Designing an antibody against a Dysgonomonas acyltransferase

Let us begin with an arginine. It sits on a loop of our target, an acyltransferase from an unclassified Dysgonomonas, and in the starting model a tyrosine, a serine and two aspartates from the antibody gather around it. Our binder is an Fv, with each chain numbered sequentially as shown. All the structures here are predicted, and every effect on binding is judged from those models, with nothing measured.

The target sequence: MLKKIVKKILGMEAPKPDLTYLQYIDNKGSHLKNGFALRVDIPVPGKKYVTLGKDSMLSGTIVFESEEGHVSIGNESNFSPGALLICRESIIIEDNVFISWGCTICDHGSHSLYYMDRRDDYQVMLDNYKNQRNINIGKDWDTVDVRPVRICSDAWIGMNTVIMQGVTIGRGAIIGANSVIKQDVPEFTIVAGNPAQTVAKLPNI

The starting heavy and light chains: VH: EVQLQQSGPELVKPGASVKMSCKASGYTFTSYSMHWVKQKPGQGLEWIGYIYPSDNDPKYNEKFKGKATLTSDKSSSTAYMELSSLTSEDSAVYYCARRFVLDYWGQGTLVTVSA VL: DIVMTQSPATLSVTPGDRVSLSCRASQSIMGQLHWYRQKSHESPRLLIKYASTLESGIPSRFSGSGSGSDFTLSINSVEPEDVGVYYCQNSFRFLLTFGSGTKLEIK

This is the structural model for those sequences.
Amino acid sequence: MLKKIVKKILGMEAPKPDLTYLQYIDNKGSHLKNGFALRVDIPVPGKKYVTLGKDSMLSGTIVFESEEGHVSIGNESNFSPGALLICRESIIIEDNVFISWGCTICDHGSHSLYYMDRRDDYQVMLDNYKNQRNINIGKDWDTVDVRPVRICSDAWIGMNTVIMQGVTIGRGAIIGANSVIKQDVPEFTIVAGNPAQTVAKLPNI
Amino acid sequence: EVQLQQSGPELVKPGASVKMSCKASGYTFTSYSMHWVKQKPGQGLEWIGYIYPSDNDPKYNEKFKGKATLTSDKSSSTAYMELSSLTSEDSAVYYCARRFVLDYWGQGTLVTVSA
Amino acid sequence: DIVMTQSPATLSVTPGDRVSLSCRASQSIMGQLHWYRQKSHESPRLLIKYASTLESGIPSRFSGSGSGSDFTLSINSVEPEDVGVYYCQNSFRFLLTFGSGTKLEIK
């Protein structure tokens, strides 16, 4: 009792999984840890939004902001606490990938570059909230670029990295912590920073 | 309602070029990739490549590099494919289709290469 | 390139039969597998996406299964309208290849 209360006060207690999300997952033997969460803003009955391989460990959060989105996670990959996938089209995480704490991977630009479009988006969200509808129903995506993201096998994504839409992280690539990745990263290459720069090349093994 | 309307059939001579169109409606043209697929008479499907209309960034199946050129026009919501140096092997129906899942298809454009 | 191998090449059935169509990838494609039906003189139509998700508007007699490199499309009670050629397609790493197709015909 006391240990549990102290953890709650300090914010250390992991969120309990919302098991209703299991209907959206095709799981071939991966492990959904206590911190794992799945949010489906516009659910389609019977749709499998997430396909999981074998023996991956999932502790982060996956968010679907469309009816069409899909996330694939392969075998023996690690999806750390505080990591976030935001999907409208497709995010593919292959085998033996390490996604470290606090990473954000998003397959779209989120909002328009023009502030008036963002004001319109907010009014749609506000109206939905006031009428007890999902916040994202009827959002205008006309101004938002959507491009799939792929993280190839054996990649290591350092903590608090942001991966932007349309990026492919090549096999065995290493991304330094706190990086912002806006361009493809070649296989067996270390990049870091914002903007991300090549730090080194690795042996192709 | 998503619709992909393709241009009409083409009868062309060997060595010539042809450019076909795919006009999209019912969705945000610039948000998704547009793909092109070849089907020779009585045969299967062969992926040519795709383009992102937002920045006209095409990608090609290696087999079709140098044969196909993909472009798009945001203002008319239209994707284009040009086939060059035509031979009888290019006689086929060519489809446009949306997204990597290919969830919506045009009706196809028949190209006939005849001497 | 990932080679998609479909079998059988032709399947002759009676209405009401339960049938299974096979699709094998030359390597694991992580459920990035989609199924289409093409009726004579028509464009292909998406049936199943991501190995097992039924596309909106497709009858529930269609289902998909499989993982890794081995996939199956099932029709639990074939109807005459199901005649056509069935293609599998991978989108793994966003490079697309199709199987050679399975022709479904009525005896």

That arginine is target Arg147. The heavy chain covers its loop, while the light chain reaches across target strands carrying His70, Ser72 and Ile92. Each trial builds on the running best, initially our starting design.

Trial 1. We change heavy-chain Tyr52 to Met and light-chain Thr53 to Trp, and the result is expected to be a much weaker binder. The tyrosine lay against target Arg147, while the threonine touched target Lys47 and hydrogen-bonded to the backbone of Lys48. The variant has no reliable pose, so lost aromatic packing and added bulk are only possible explanations.

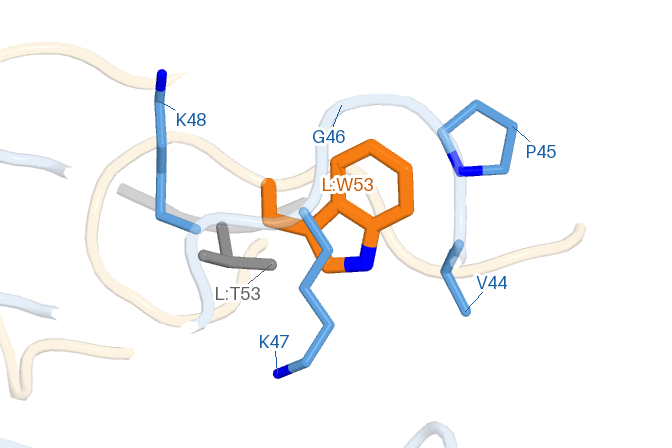
Light-chain Thr53 to Trp near target Lys47 and Lys48, with the old side chain gray, the new one orange and target residues blue. Only one of the repeated predictions is pictured each time, with dashes for its possible hydrogen bonds; the discussion ignores those that don't recur across predictions.

Trial 2. Heavy-chain Tyr32 to Asn, with light-chain Arg93 to His, is predicted to be very damaging. Tyr32 contacted target Arg88 and Glu89. Arg93 formed a salt bridge with target Glu94, but also lay near the like charge of target Arg150. With the new complex poorly defined, we cannot say which change matters.

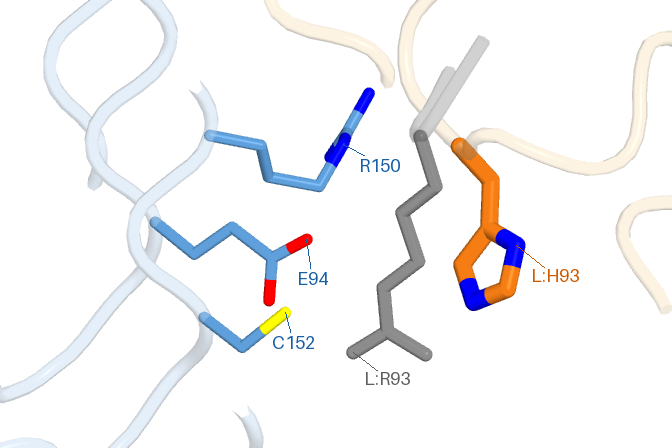
Light-chain Arg93 to His beside target Glu94 and Arg150.

Trial 3. Changing heavy-chain Ser31 to Asn and Phe100 to Glu leaves us far behind in the prediction. The serine hydrogen-bonded to the backbone of target Trp141, and the phenylalanine rested on target Pro148. No dependable pose emerges, but a charged glutamate seems a poor partner for a proline ring.

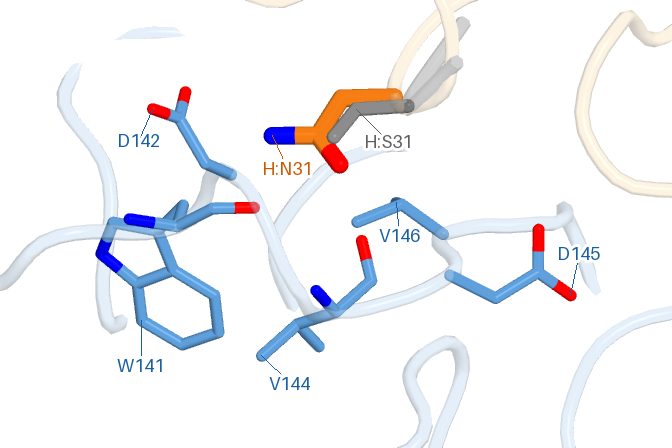
Heavy-chain Ser31 to Asn, laid onto the earlier pose, near target Trp141 and Asp142.

Trial 4. Heavy-chain Asp55 to Asn and light-chain Gln32 to Arg are together predicted to destabilize the complex severely. Asparagine lacks the charge that paired Asp55 with target Arg147. Arginine may be too long where Gln32 hydrogen-bonded to target Ser72 and touched Ile92, though the variant's placement is uncertain.

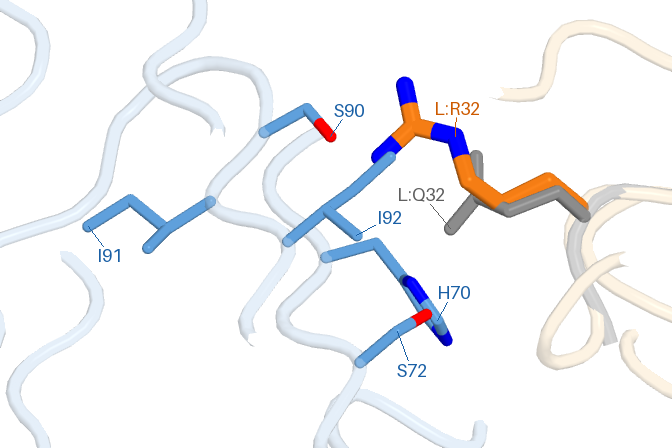
Light-chain Gln32 to Arg, laid onto the earlier pose, beside target Ser72 and Ile92.

Trial 5. In the light chain we change Met30 to Ile and Arg93 to Gly, and this comes out ahead in the prediction. Ile30 keeps the packing on target Ser72, Ile73, Gly74 and Glu94, and adds a backbone hydrogen bond to Ser72. Gly93 only grazes the target, giving up the Glu94 salt bridge but removing a positive charge beside target Arg150. Either change could be responsible, and both enter the running best.

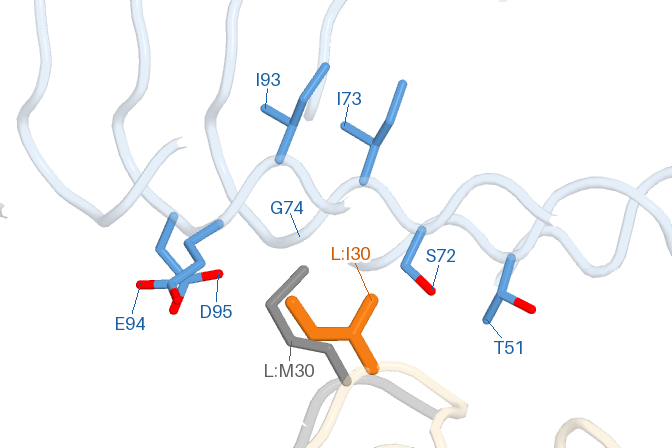
Light-chain Met30 to Ile beside target Ser72, Ile73, Gly74 and Glu94.

Trial 6. Light-chain Tyr50 to Ser, paired with light-chain Ser52 to Val, is predicted to weaken binding greatly. Tyr50 leaned on target His70, whereas Ser52 hardly reached target Asp26 and Lys48. Losing the ring is the likelier cause, although there is no trustworthy pose to check.

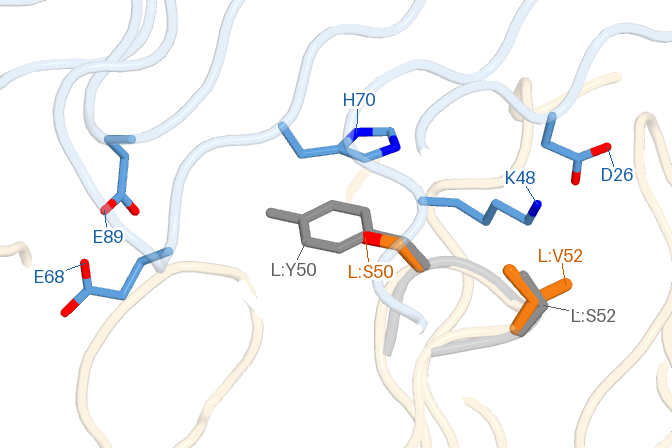
Light-chain Tyr50 to Ser and Ser52 to Val, laid onto the earlier pose, near target Asp26, Lys48 and His70.

Trial 7. With light-chain Gln32 to Phe and Gly93 to Asp, we expect a far weaker binder. Phenylalanine is bulky and cannot make glutamine's hydrogen bond to target Ser72. Aspartate puts a negative charge where arginine once reached target Glu94. Both are plausible costs, but the model settles on no clear arrangement.

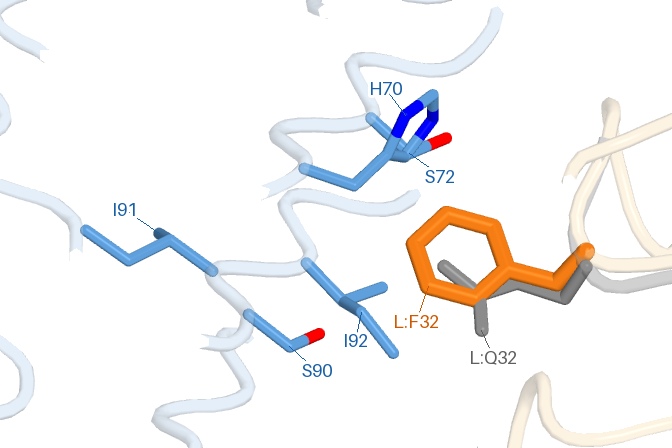
Light-chain Gln32 to Phe among target His70, Ser72 and Ile92.

Trial 8. Heavy-chain Asp55 to Ser and light-chain Gly31 to Asp are predicted to be highly damaging. Again we remove a salt bridge to target Arg147, and we add a charged side chain where glycine just brushed target Thr51. The resulting pose is too uncertain to interpret.

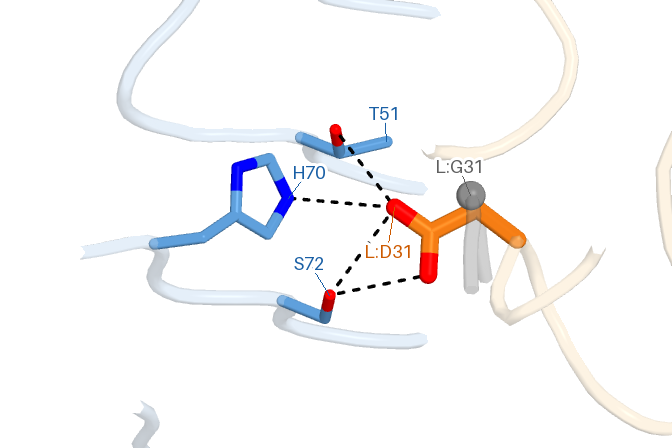
Light-chain Gly31 to Asp near target Thr51, His70 and Ser72.

Trial 9. Heavy-chain Arg99 to Lys and light-chain Thr53 to Asn are predicted to strengthen binding greatly. The salt bridge at heavy-chain 99 moves from target Glu89 to Glu68. Asn53 retains the hydrogen bond to the target Lys48 backbone and now packs against both Lys47 and Lys48. Elsewhere, heavy-chain Ser31 and Tyr32 gain contacts with target Val146, while Tyr32 leaves Glu89 and light-chain Phe94 leaves target Ser90. The benefit may come from this wider resettling, and we carry both changes forward.

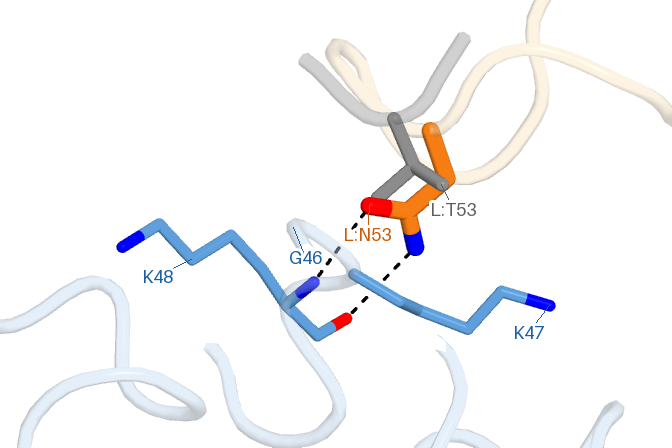
Light-chain Thr53 to Asn beside target Gly46, Lys47 and Lys48.

Trial 10. Taking light-chain Ile30 to Met and Gln32 to Tyr puts the design well behind in the prediction. Met30 trades target Gly74 for Ile92 and Glu94. Tyr32 packs on target His70, Ser72 and Ile92, and hydrogen-bonds to Ser90 instead of Ser72. Notice that broader contact need not help. Losing the Ser72 bond may matter, but so may the return to methionine.

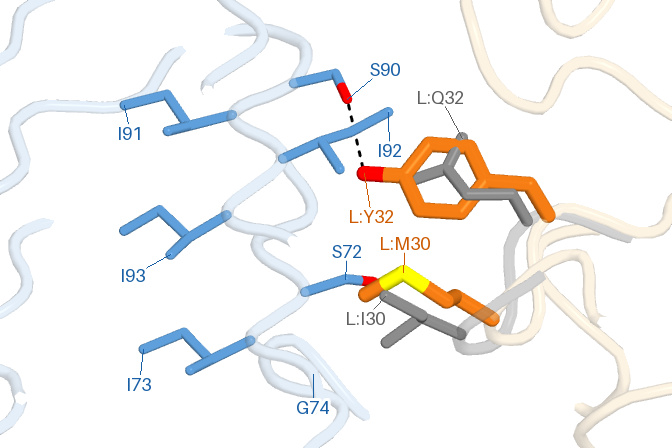
Light-chain Ile30 to Met and Gln32 to Tyr near target Ser72, Gly74, Ser90 and Ile92.

Trial 11. Heavy-chain Ser33 to Met, with light-chain Gln32 to Asn, is predicted to be advantageous. Ser33 had no lasting contact, whereas methionine lays its nonpolar side chain on target Pro148. The shorter Asn32 preserves glutamine's contacts with target Ser72 and Ile92. Heavy-chain Phe100 gains packing on target Glu89 and Ser90, although light-chain Ile30 loses its backbone hydrogen bond. We cannot divide the credit, and the pair joins the running best.

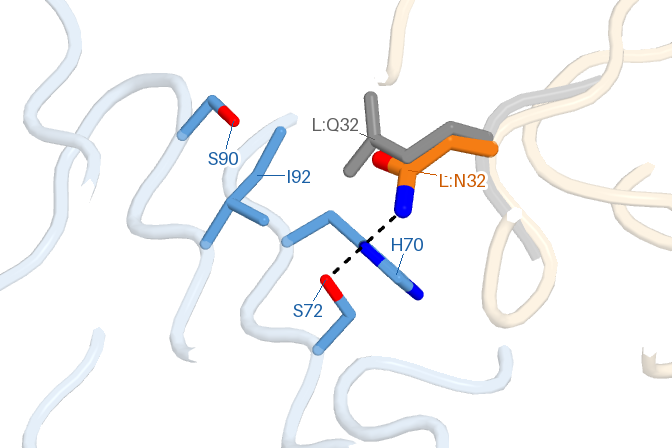
Light-chain Gln32 to Asn beside target Ser72 and Ile92.

Trial 12. We change heavy-chain Thr28 to Pro and Tyr52 to Glu, which is predicted to destabilize the complex badly. Proline has no hydrogen-bond donor to offer target Asp142, the threonine's partner. Glutamate might attract target Arg147, but it replaces the ring that lay against it. No convincing pose is found.

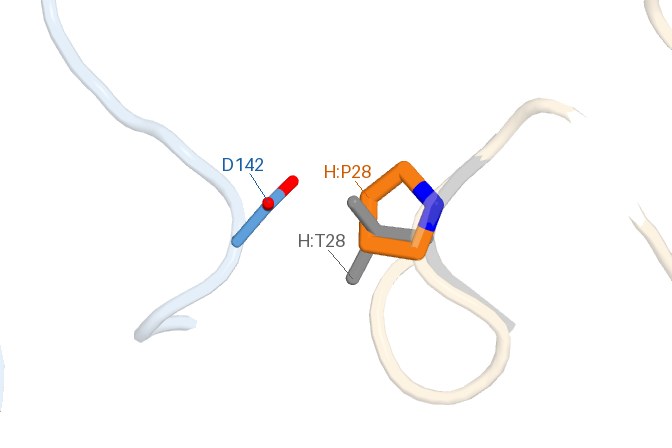
Heavy-chain Thr28 to Pro, laid onto the earlier pose, next to target Asp142.

Trial 13. Heavy-chain Ser54 to Lys and light-chain Phe92 to Ile give what is expected to be a weaker binder. Lys54 still touches target Asp145, but serine's hydrogen bonds to Asp145 and Arg147 are gone. The new isoleucine keeps contact with target Ile92 and the backbone bond to Arg150, yet no longer reaches Glu94. Either loss could explain the decline.

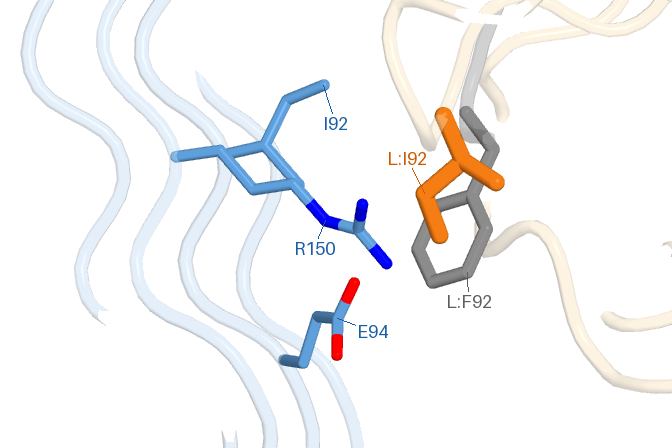
Light-chain Phe92 to Ile near target Ile92, Glu94 and Arg150.

Trial 14. Heavy-chain Ser31 to Lys, together with light-chain Tyr50 to Lys, is predicted to weaken binding sharply. Ser31 bonded to the backbone of target Val144 and Val146, a close approach that may leave little room for lysine. The ring against target His70 also goes. Without a credible pose, these remain inferences.

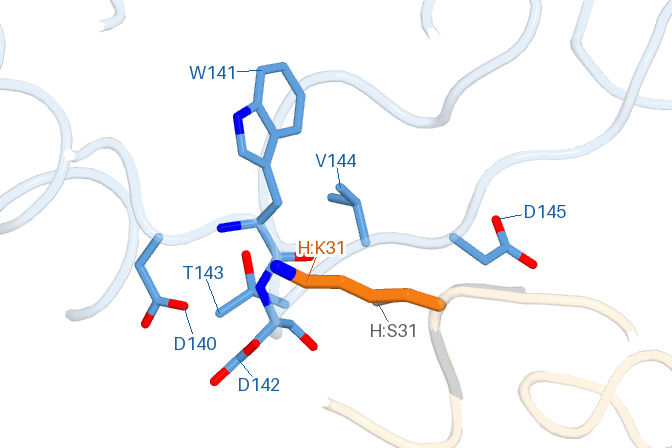
Heavy-chain Ser31 to Lys, laid onto the earlier pose, near target Asp142, Val144 and Asp145.

Trial 15. With heavy-chain Asp55 to Glu and light-chain Asn32 to Phe, the design falls far behind in the prediction. Glutamate keeps the charge that paired with target Arg147, but is longer. Phenylalanine again removes the hydrogen bond to target Ser72. The pose is unresolved, and we cannot tell whether glutamate alone would be tolerated.

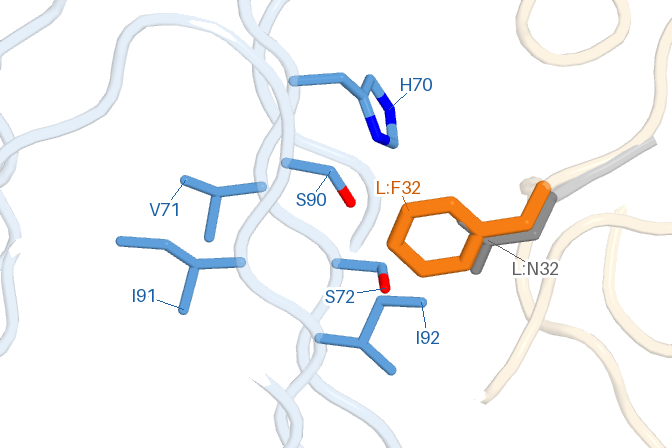
Light-chain Asn32 to Phe, laid onto the earlier pose, among target His70, Ser72 and Ile92.

Trial 16. Heavy-chain Ser31 to Asp and Tyr52 to Val are predicted to be seriously damaging. Asp31 keeps its backbone bond to target Val146, but loses the bond to Val144 and sits near the like charge of target Asp142. Val52 still touches target Arg147, though it lacks an aromatic face for that flat, charged group.

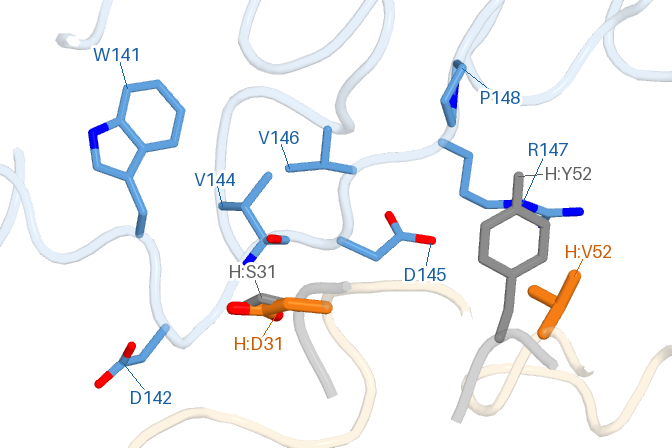
Heavy-chain Ser31 to Asp and Tyr52 to Val near target Asp142, Val144, Val146 and Arg147.

Trial 17. Changing heavy-chain Thr30 to Ala and Tyr52 to Asn is expected to give a much weaker binder. Thr30 scarcely met target Asp145; now the Ala30 backbone and Asn52 both hydrogen-bond to target Arg147. However, the tyrosine's packing disappears, heavy-chain Met33 leaves target Pro148, and heavy-chain Ser54 loses its bond to Asp145. The new bonds apparently do not compensate.

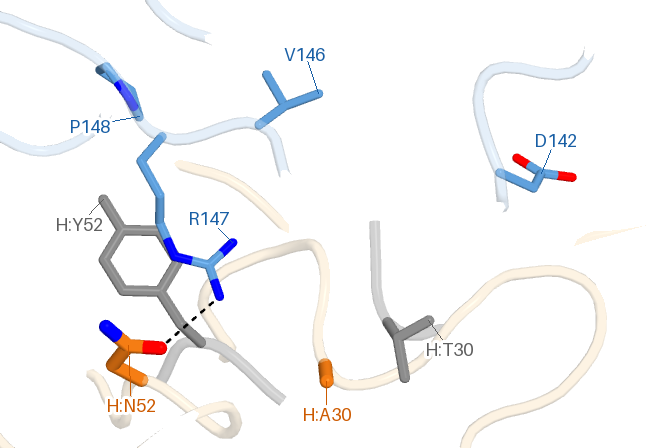
Heavy-chain Tyr52 to Asn and Thr30 to Ala near target Val146, Arg147 and Pro148.

The overall best is the design from trial 11, confidently modelled and predicted to be a far stronger binder than the start. It carries heavy-chain Met33 and Lys99, and light-chain Ile30, Asn32, Asn53 and Gly93.

Its sequences: VH: EVQLQQSGPELVKPGASVKMSCKASGYTFTSYMMHWVKQKPGQGLEWIGYIYPSDNDPKYNEKFKGKATLTSDKSSSTAYMELSSLTSEDSAVYYCARKFVLDYWGQGTLVTVSA VL: DIVMTQSPATLSVTPGDRVSLSCRASQSIIGNLHWYRQKSHESPRLLIKYASNLESGIPSRFSGSGSGSDFTLSINSVEPEDVGVYYCQNSFGFLLTFGSGTKLEIK

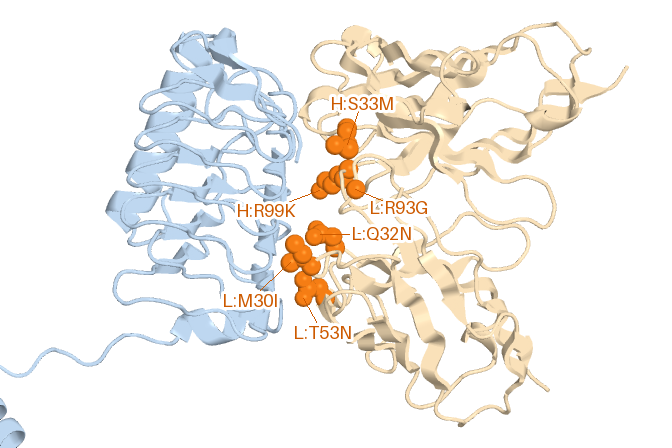
The whole final complex, with the target pale blue, the binder pale orange and side chains that differ from the start as orange spheres.

So what does this target want? Every change came in a pair, so our rules for single positions are inferences. Around target Arg147, the predictions favor an aromatic ring at heavy-chain 52, a hydrogen-bonding serine at 54, and aspartates at 55 and 57. Along that same loop, they favor heavy-chain Thr28 beside Asp142, a small Ser31 against the backbone, and nonpolar Met33 and Phe100 over Pro148. Heavy-chain Lys99 supplies a positive charge for target Glu68.

On the light chain, the predictions favor Ile30 across target Ser72 to Gly74, an amide at 32 bonding to Ser72, and Asn53 against the target Lys48 backbone. They also favor aromatic Tyr50 on target His70 and Phe92 on target Ile92 and Glu94, with glycine at light-chain 93.

They argue against giving up those rings, enlarging heavy-chain Ser31, replacing heavy-chain Asp55, or placing arginine or an aromatic side chain at light-chain 32.